User: My target is bacterial phosphoribosylglycinamide formyltransferase: MTRIGVLLSGRGTNLQALLDQVHGADAEIVCVASDKEDAPGLRRAREANVQTRTFPVDSFADRDARDSAIADWLEEERVDIVVLAGYMAILSPQFIARFPDRVVNVHPSLLPAFPGMRAVEQAVEYGVRVFGVTVHLVDDGVDSGAIILQRAIELPEMSDPTEVHQLLQGIEHELLPEAVRLMARGAVSRDPANPRRLIVAP

The starting minibinder is: SEVSEYGVDLDKFDRLFEAIDNGDEKEFDKVLNKIDRELFYFLLRKKGFNSVEELSKEQLKAFVQEFKEGLEYNEKYND

Backbone model:
């Protein structure tokens, strides 16, 4: 069975969606790591009898040391797919290289629009009429890896970022589990004619 | 250490501001590594700067304040 490791920094609502829709069926969540000792999402893992470990910034000399320790644990646990579920730190190129095409993230915009921080606020301020969510592989850049899935929602005249965030979170809870299921059954591969593009089989 | 309502380490940001005022580049880098150096420089480059030396002290303090507020925003809306 495909083995999943989840990284999170916060409440873990996307972790909960994976626990509800993927865990024990299409794949198994075998460990959850956080950079925050008190991340509420860790409780969700423990309630599901999934092991947790924390990697606080202050316990490591730098990013490379922390990311290496995380990667060591994930490899010890034989993790096949690494899911970033509200993990706020940028992973090092050395970490990504240990899990080639196996690190997945969810971002609350229609990438390439609004990469980085405050994506929902940027979109509202810009006045977009169409919002959305992207699930993508993680590469060395920020929110720049190959796209697995996207979903749009039309919200003409929306001006409240809190409301947009809530709506997009609902989409994340559908889209991230779907992408993970696709990866778990080997349905995601690089287009040999254009390796920047992913082919997603039914 | 004091932590803001949204989980940001206020003591570390106070140290960053003090390092700017004192011109203490080593302390600035040390503290920034304990926050998120890679994200800081990603955002700095997004504003069109490659290094902190391109900014005056006043500009750098304003950017560090923006960085702090961005981290607080992310924590507030963090999944």
């Amino acid at each position: 069975m495909t083995r999943i490791g989840v990284l999170l920094s916060g409440r873990g609502t996307n972790l909960q969606a994976l626990l509800d829709q993927v865990h024990g069926a299409d794949a198994e969540i075998v460990c959850v790591a956080s950079d925050k000792e008190d991340a509420p999402g860790l409780r969700r893992a423990r309630e599901a009898n999934v092991q947790t470990r924390t990697f606080p910034v202050d316990s490591f000399a730098d990013r490379d040391a922390r990311d290496s320790a995380i990667a060591d644990w994930l490899e010890e646990e034989r993790v096949d797919i690494v899911v970033l579920a509200g993990y706020m730190a940028i992973l090092s190129p050395q970490f990504i290289a240990r899990f080639p095409d196996r690190v997945v993230n969810v971002h609350p915009s229609l990438l390439p629009a609004f990469p980085g921080m405050r994506a929902v606020e940027q979109a509202v301020e810009y006045g977009v009429r169409v919002f959305g969510v992207t699930v993508h592989l993680v590469d060395d850049g920020v929110d720049s890896g190959a796209i697995i899935l996207q979903r749009a929602i039309e919200l003409p005249e929306m001006s409240d970022p809190t409301e947009v965030h809530q709506l997009l979170q609902g989409i994340e809870h559908e889209l991230l589990p779907e992408a993970v299921r696709l990866m778990a059954r080997g349905a995601v591969s690089r287009d040999p004619a254009n390796p920047r593009r992913l082919i997603v089989a039914p | 250490s004091e932590v803001s309502e949204y989980g940001v380490d206020l003591d570390k940001f106070d140290r960053l501001f003090e390092a700017i005022d004192n011109g203490d580049e080593k302390e600035f880098d040390k503290v920034l590594n304990k926050i998120d150096r890679e994200l800081f420089y990603f955002l700095l480059r997004k504003k069109g700067f490659n290094s902190v030396e391109e900014l005056s002290k006043e500009q750098l303090k304003a950017f560090v304040q923006e960085f702090k507020e961005g981290l607080e925003y992310n924590e507030k809306y963090n999944d």

How does it sit?

Expert: Every structure and outcome here is computed, with nothing measured in an assay. On the binder's third helix, E38 forms a salt bridge with target R63, L39 and L43 rest against target M117, and F42 meets target V142. On the fourth, Y77 lies against target T162 and H165. The binder's terminal D79 hydrogen-bonds to the target stretch from R11 to N14.

User: As a first step, tell me what D79->S does to affinity.

Expert: It leaves predicted affinity about unchanged. Serine gives up backbone bonds to target R11 and G12, but still bonds to T13 and N14 and adds E172, plausibly an even trade. The start remains the current lead.

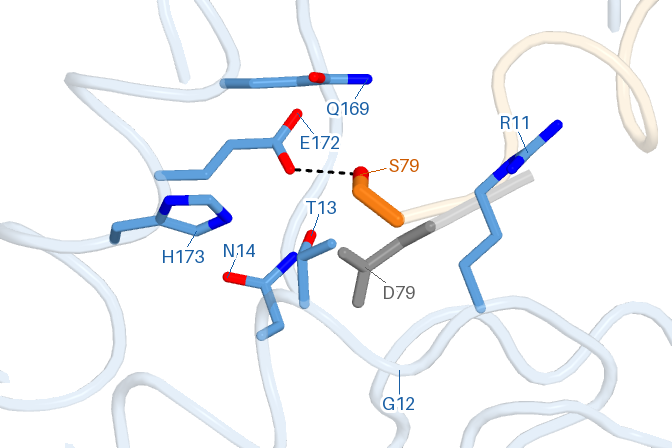
D79->S, with the old side chain gray, the new one orange, and target residues including T13, N14 and E172 blue. The close-ups each come from a single predicted structure, whose polar contacts are dashed; the text goes by what most predictions agree on, which may be fewer bonds.

User: Predict the outcome of N33->D on complex formation.

Expert: It is predicted to be unaffected. This second-helix position goes from no stable contact to merely brushing target D62 and R63, and the replacement is left out.

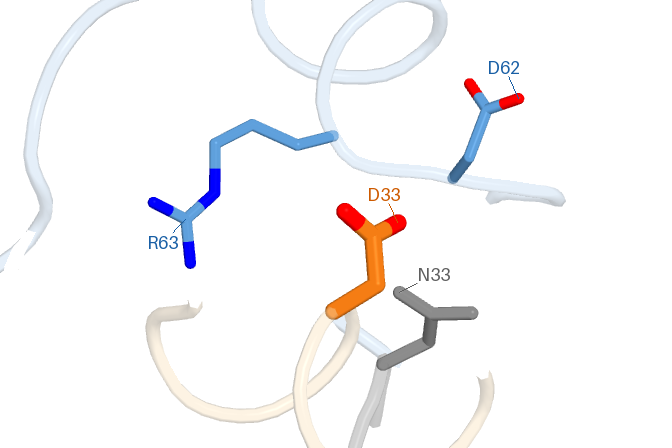
N33->D beside target D62 and R63.

User: Rate E38->G + D79->S as positive, negative or null for affinity.

Expert: Strongly negative in the prediction, with no reliable placement of the binder. Since D79->S alone is neutral, glycine is the likely cause. It removes the side chain touching target R63 and I90 and may loosen the helix.

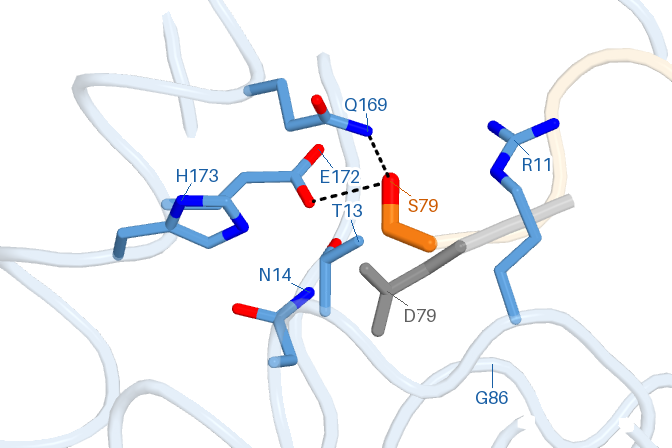
D79->S from this pair, near target T13, N14 and E172.

User: Suppose D79->G were present. Would this be a poorer binder?

Expert: Yes, a poorer one by prediction, and its placement is uncertain. Aspartate and serine both offer polar side chains near target T13 and N14, whereas glycine has none and may leave the tail too mobile.

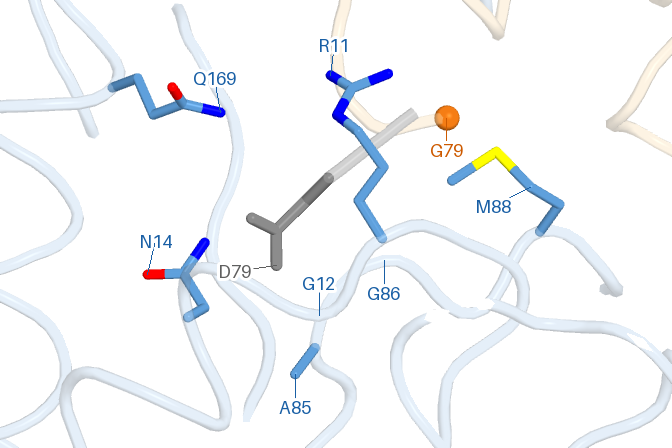
D79->G overlaid on the earlier design's pose, near target R11, G12 and N14.

User: Would D36->A + L71->E hurt the binder's grip?

Expert: Yes, predicted binding weakens greatly. Beforehand, binder D36 only grazes target M88, A89 and I90, and binder L71 grazes target M117. The variant has no dependable pose, and these light contacts do not explain the loss or single out either replacement.

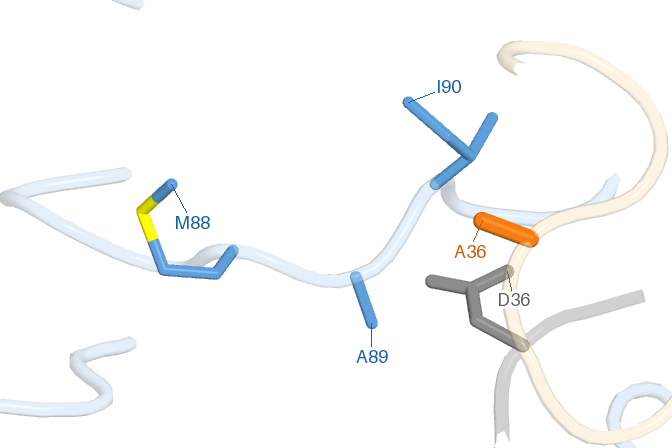
D36->A beside target M88, A89 and I90.

User: What happens to binding when the binder carries I35->L?

Expert: It is expected to stay level. Neither side chain makes a lasting target contact from this spot on the second helix. The start is still the current lead.

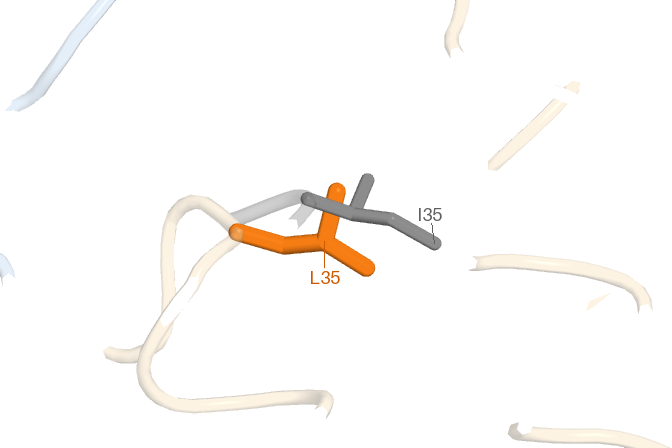
I35->L, with no target residue close enough to draw.

User: Tell me what E75->Y + D79->S does to affinity.

Expert: It raises predicted affinity, and the pair becomes the current lead. On the fourth helix, E75 hardly reaches target K36, while tyrosine settles against target G10 and M88. Binder S79 bonds to target T13, N14 and E172. Serine alone is neutral, so the gain probably comes from the ring covering nonpolar surface.

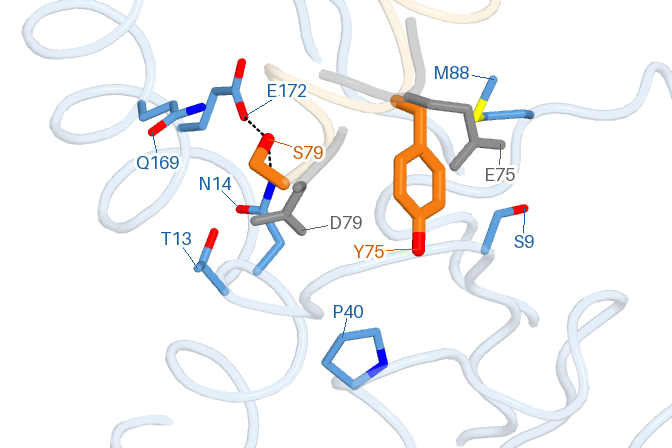
E75->Y + D79->S, with target T13, N14, M88 and E172.

User: Predict the outcome of Y77->L on complex formation.

Expert: It is predicted to be strongly disfavoured, leaving no trustworthy pose. Tyrosine hydrogen-bonds to target T162 and leans on H165. Leucine lacks both the hydroxyl and the flat ring, which may explain the loss.

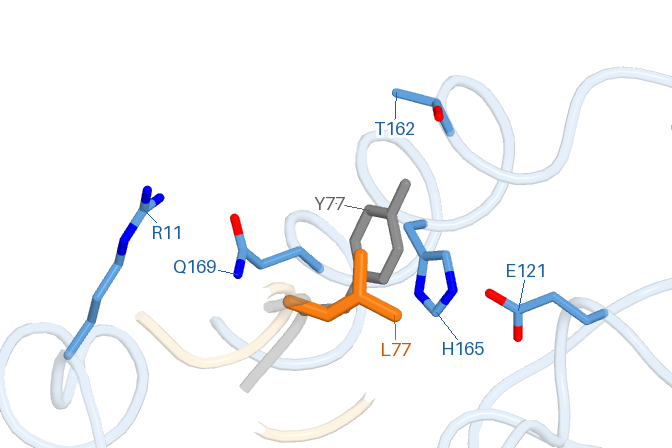
Y77->L near target T162, H165 and Q169.

User: Rate K76->D as positive, negative or null for affinity.

Expert: Strongly negative, as modelled, and the binder cannot be placed with confidence. Binder K76 bonds to target R11 through its backbone, so that contact does not explain it. Aspartate may destabilize the end of the fourth helix.

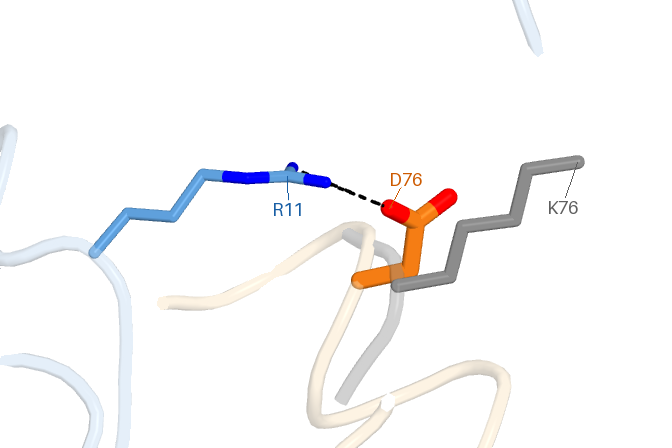
K76->D beside target R11.

User: Suppose F42->T were present. Would this be a poorer binder?

Expert: Yes, it is predicted to be poorer. Phenylalanine covers target P115 and V142, whereas threonine only skims I90 and V142. This nonpolar patch seems to need a larger side chain.

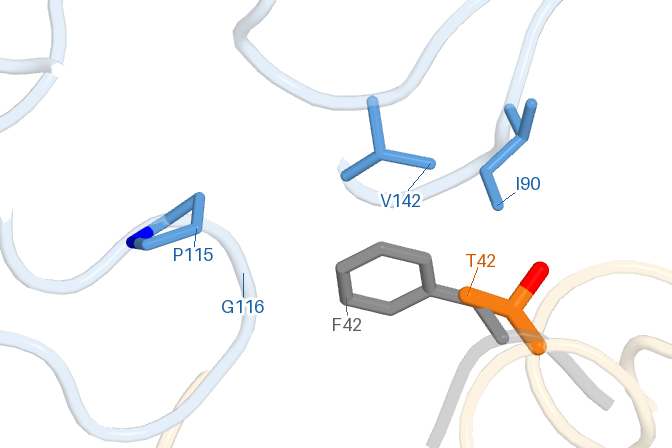
F42->T among target I90, P115 and V142.

User: Would N78->H hurt the binder's grip?

Expert: Yes, modelled binding weakens sharply. Asparagine in the binder's tail hydrogen-bonds to the backbone of target G10 and G86. Histidine touches target G86 and M88 without those bonds, and binder S79 loses some bonding to target T13 and N14. The ring probably fits this polar site poorly.

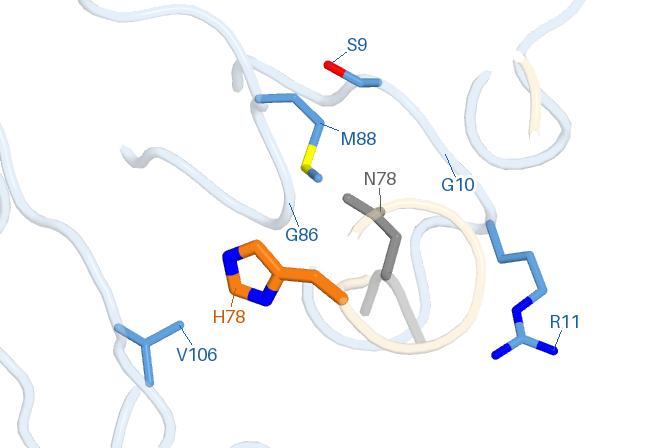
N78->H among target G10, G86 and M88.

User: What happens to binding with E38->K?

Expert: Predicted binding improves, and K38 joins the current lead. The salt bridge to target R63 goes, but lysine keeps contact with target I90 and bonds to the backbone of D140. Binder I35 and D36 also gain contacts with target R63. A long side chain able to donate a hydrogen bond appears to suit this spot.

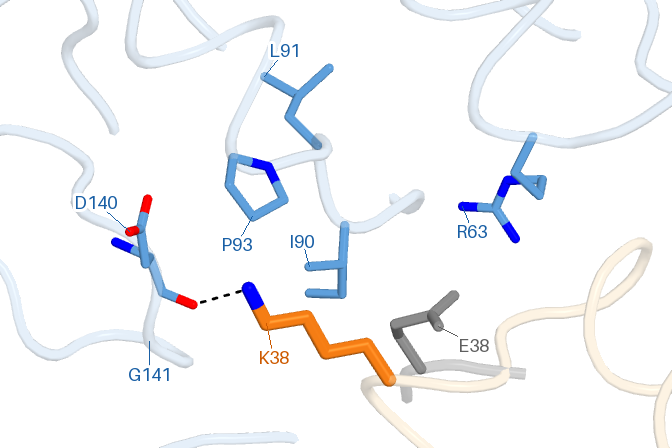
E38->K with target R63, I90 and D140.

User: Tell me what N33->D does to affinity in this background.

Expert: It leaves computed affinity about the same. Aspartate now rests against target R63, which asparagine only brushes, but forms no salt bridge. The current lead keeps N33.

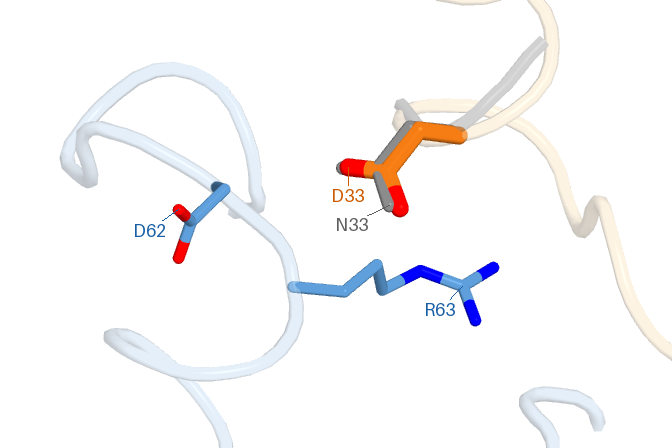
N33->D near target D62 and R63.

User: Predict the outcome of Y77->L + N78->T on complex formation.

Expert: It is predicted to be heavily disfavoured, with no clear docking arrangement. The pair removes the tyrosine bonded to target T162 and the asparagine bonded to target G10 and G86. Y77->L is already very damaging in the earlier step, so threonine's share is unknown.

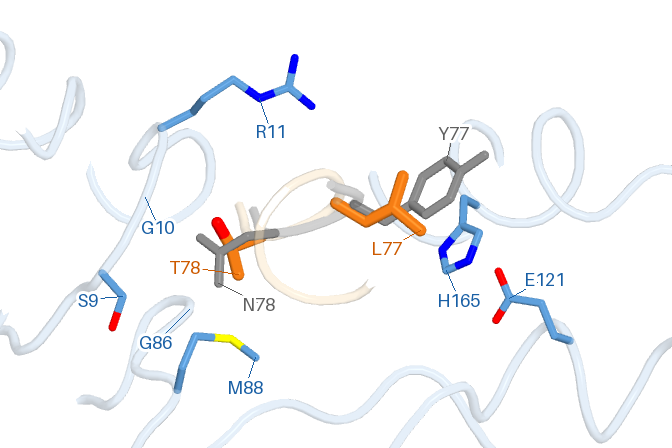
Y77->L + N78->T near target G10, G86 and H165.

User: Rate S79->N as positive, negative or null for affinity.

Expert: Null, by prediction. Asparagine preserves the backbone pairing with target T13 and N14 and the bond to E172, while its side chain trades N14 for R11 and Q169. Several small polar residues seem acceptable here, and S79 stays.

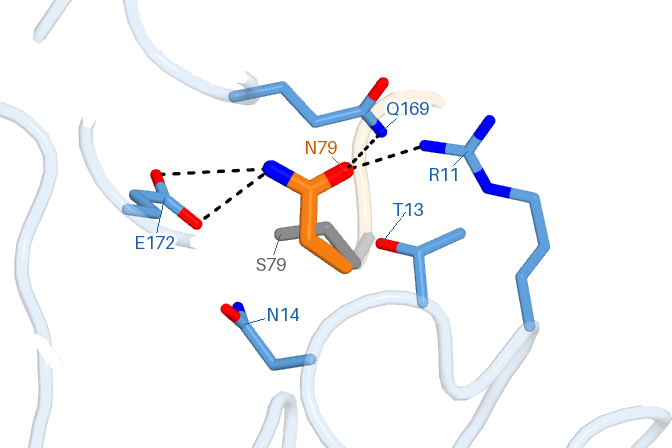
S79->N with target R11, N14, Q169 and E172.

User: Suppose K46->L + S79->N were present. Would this be a poorer binder?

Expert: Yes, a far poorer one in the prediction. Binder N79 makes the same contacts as it does alone, which points to K46->L. Lysine on the third helix hydrogen-bonds to the backbone of target P115. Leucine's side chain cannot, and scarcely reaches it.

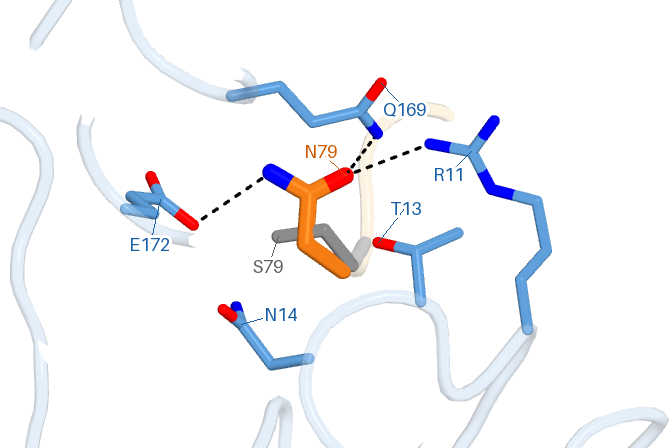
S79->N from this pair, near target T13, N14 and E172.

User: Would D36->E + L71->F hurt the binder's grip?

Expert: Yes, computed binding falls steeply, and the pose is unresolved. In the current lead, D36 forms a salt bridge with target R63 and bonds to the backbone of target I90, while binder L71 lies against target M117. Both replacements add bulk and might crowd these sites, but their effects cannot be separated.

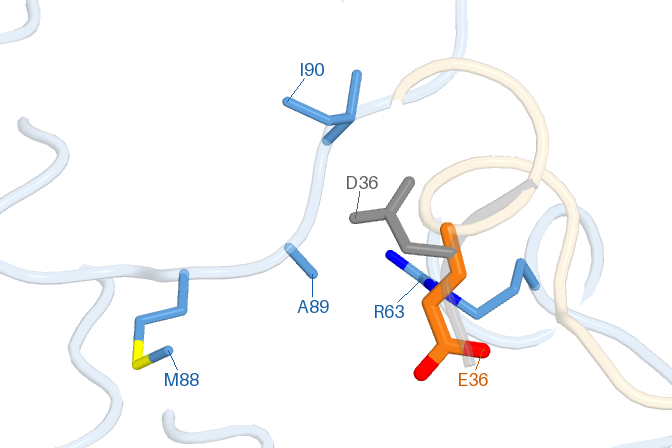
D36->E overlaid on the earlier design's pose, near target R63 and I90.

User: What happens to binding with L43->E?

Expert: Binding is predicted to improve, and E43 enters the current lead. Like leucine, glutamate lies against target M117, but it adds a hydrogen bond to that residue's backbone. Binder F42 also gains contact with target G116. Glutamate's carbon stem probably preserves the packing while its tip anchors the loop.

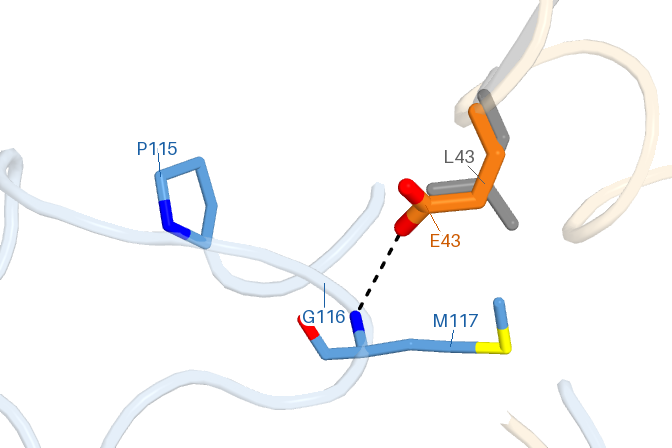
L43->E beside target P115, G116 and M117.

User: Which design is best overall?

Expert: The one carrying E38->K + L43->E + E75->Y + D79->S. It is predicted to bind far better than the start, with a confidently modelled interface.

Its sequence is: SEVSEYGVDLDKFDRLFEAIDNGDEKEFDKVLNKIDRKLFYFELRKKGFNSVEELSKEQLKAFVQEFKEGLEYNYKYNS

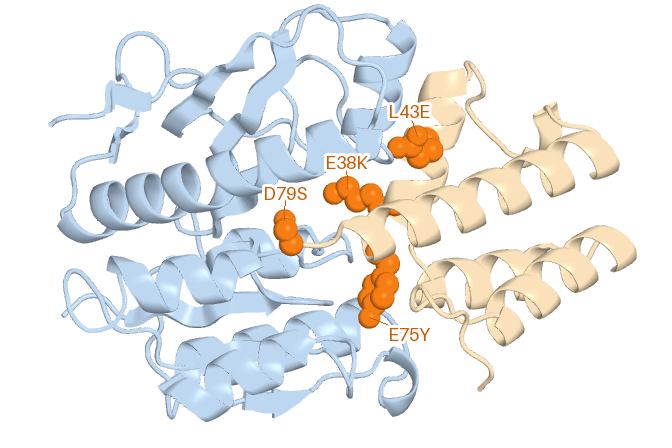
The whole final complex, with the target pale blue, the binder pale orange, and side chains that differ from the start as orange spheres.

User: What does this target want from a binder?

Expert: The predictions favour hydrogen bonds to the backbone of its loops, supported by aromatic packing. On the binder's third helix, that means K38 reaching target D140, E43 reaching target M117 and K46 reaching target P115, with a large nonpolar F42 over target V142. On the fourth, they favour Y75 against target M88 and Y77 against target T162 and H165. The tail does best with N78 bonding to target G10 and G86, followed by a small polar residue at 79.

They disfavour glycine at binder positions 38 and 79, threonine at 42, leucine at 46 or 77, aspartate at 76 and histidine at 78. Binder D36 and L71 are best retained, although that evidence comes only from paired replacements.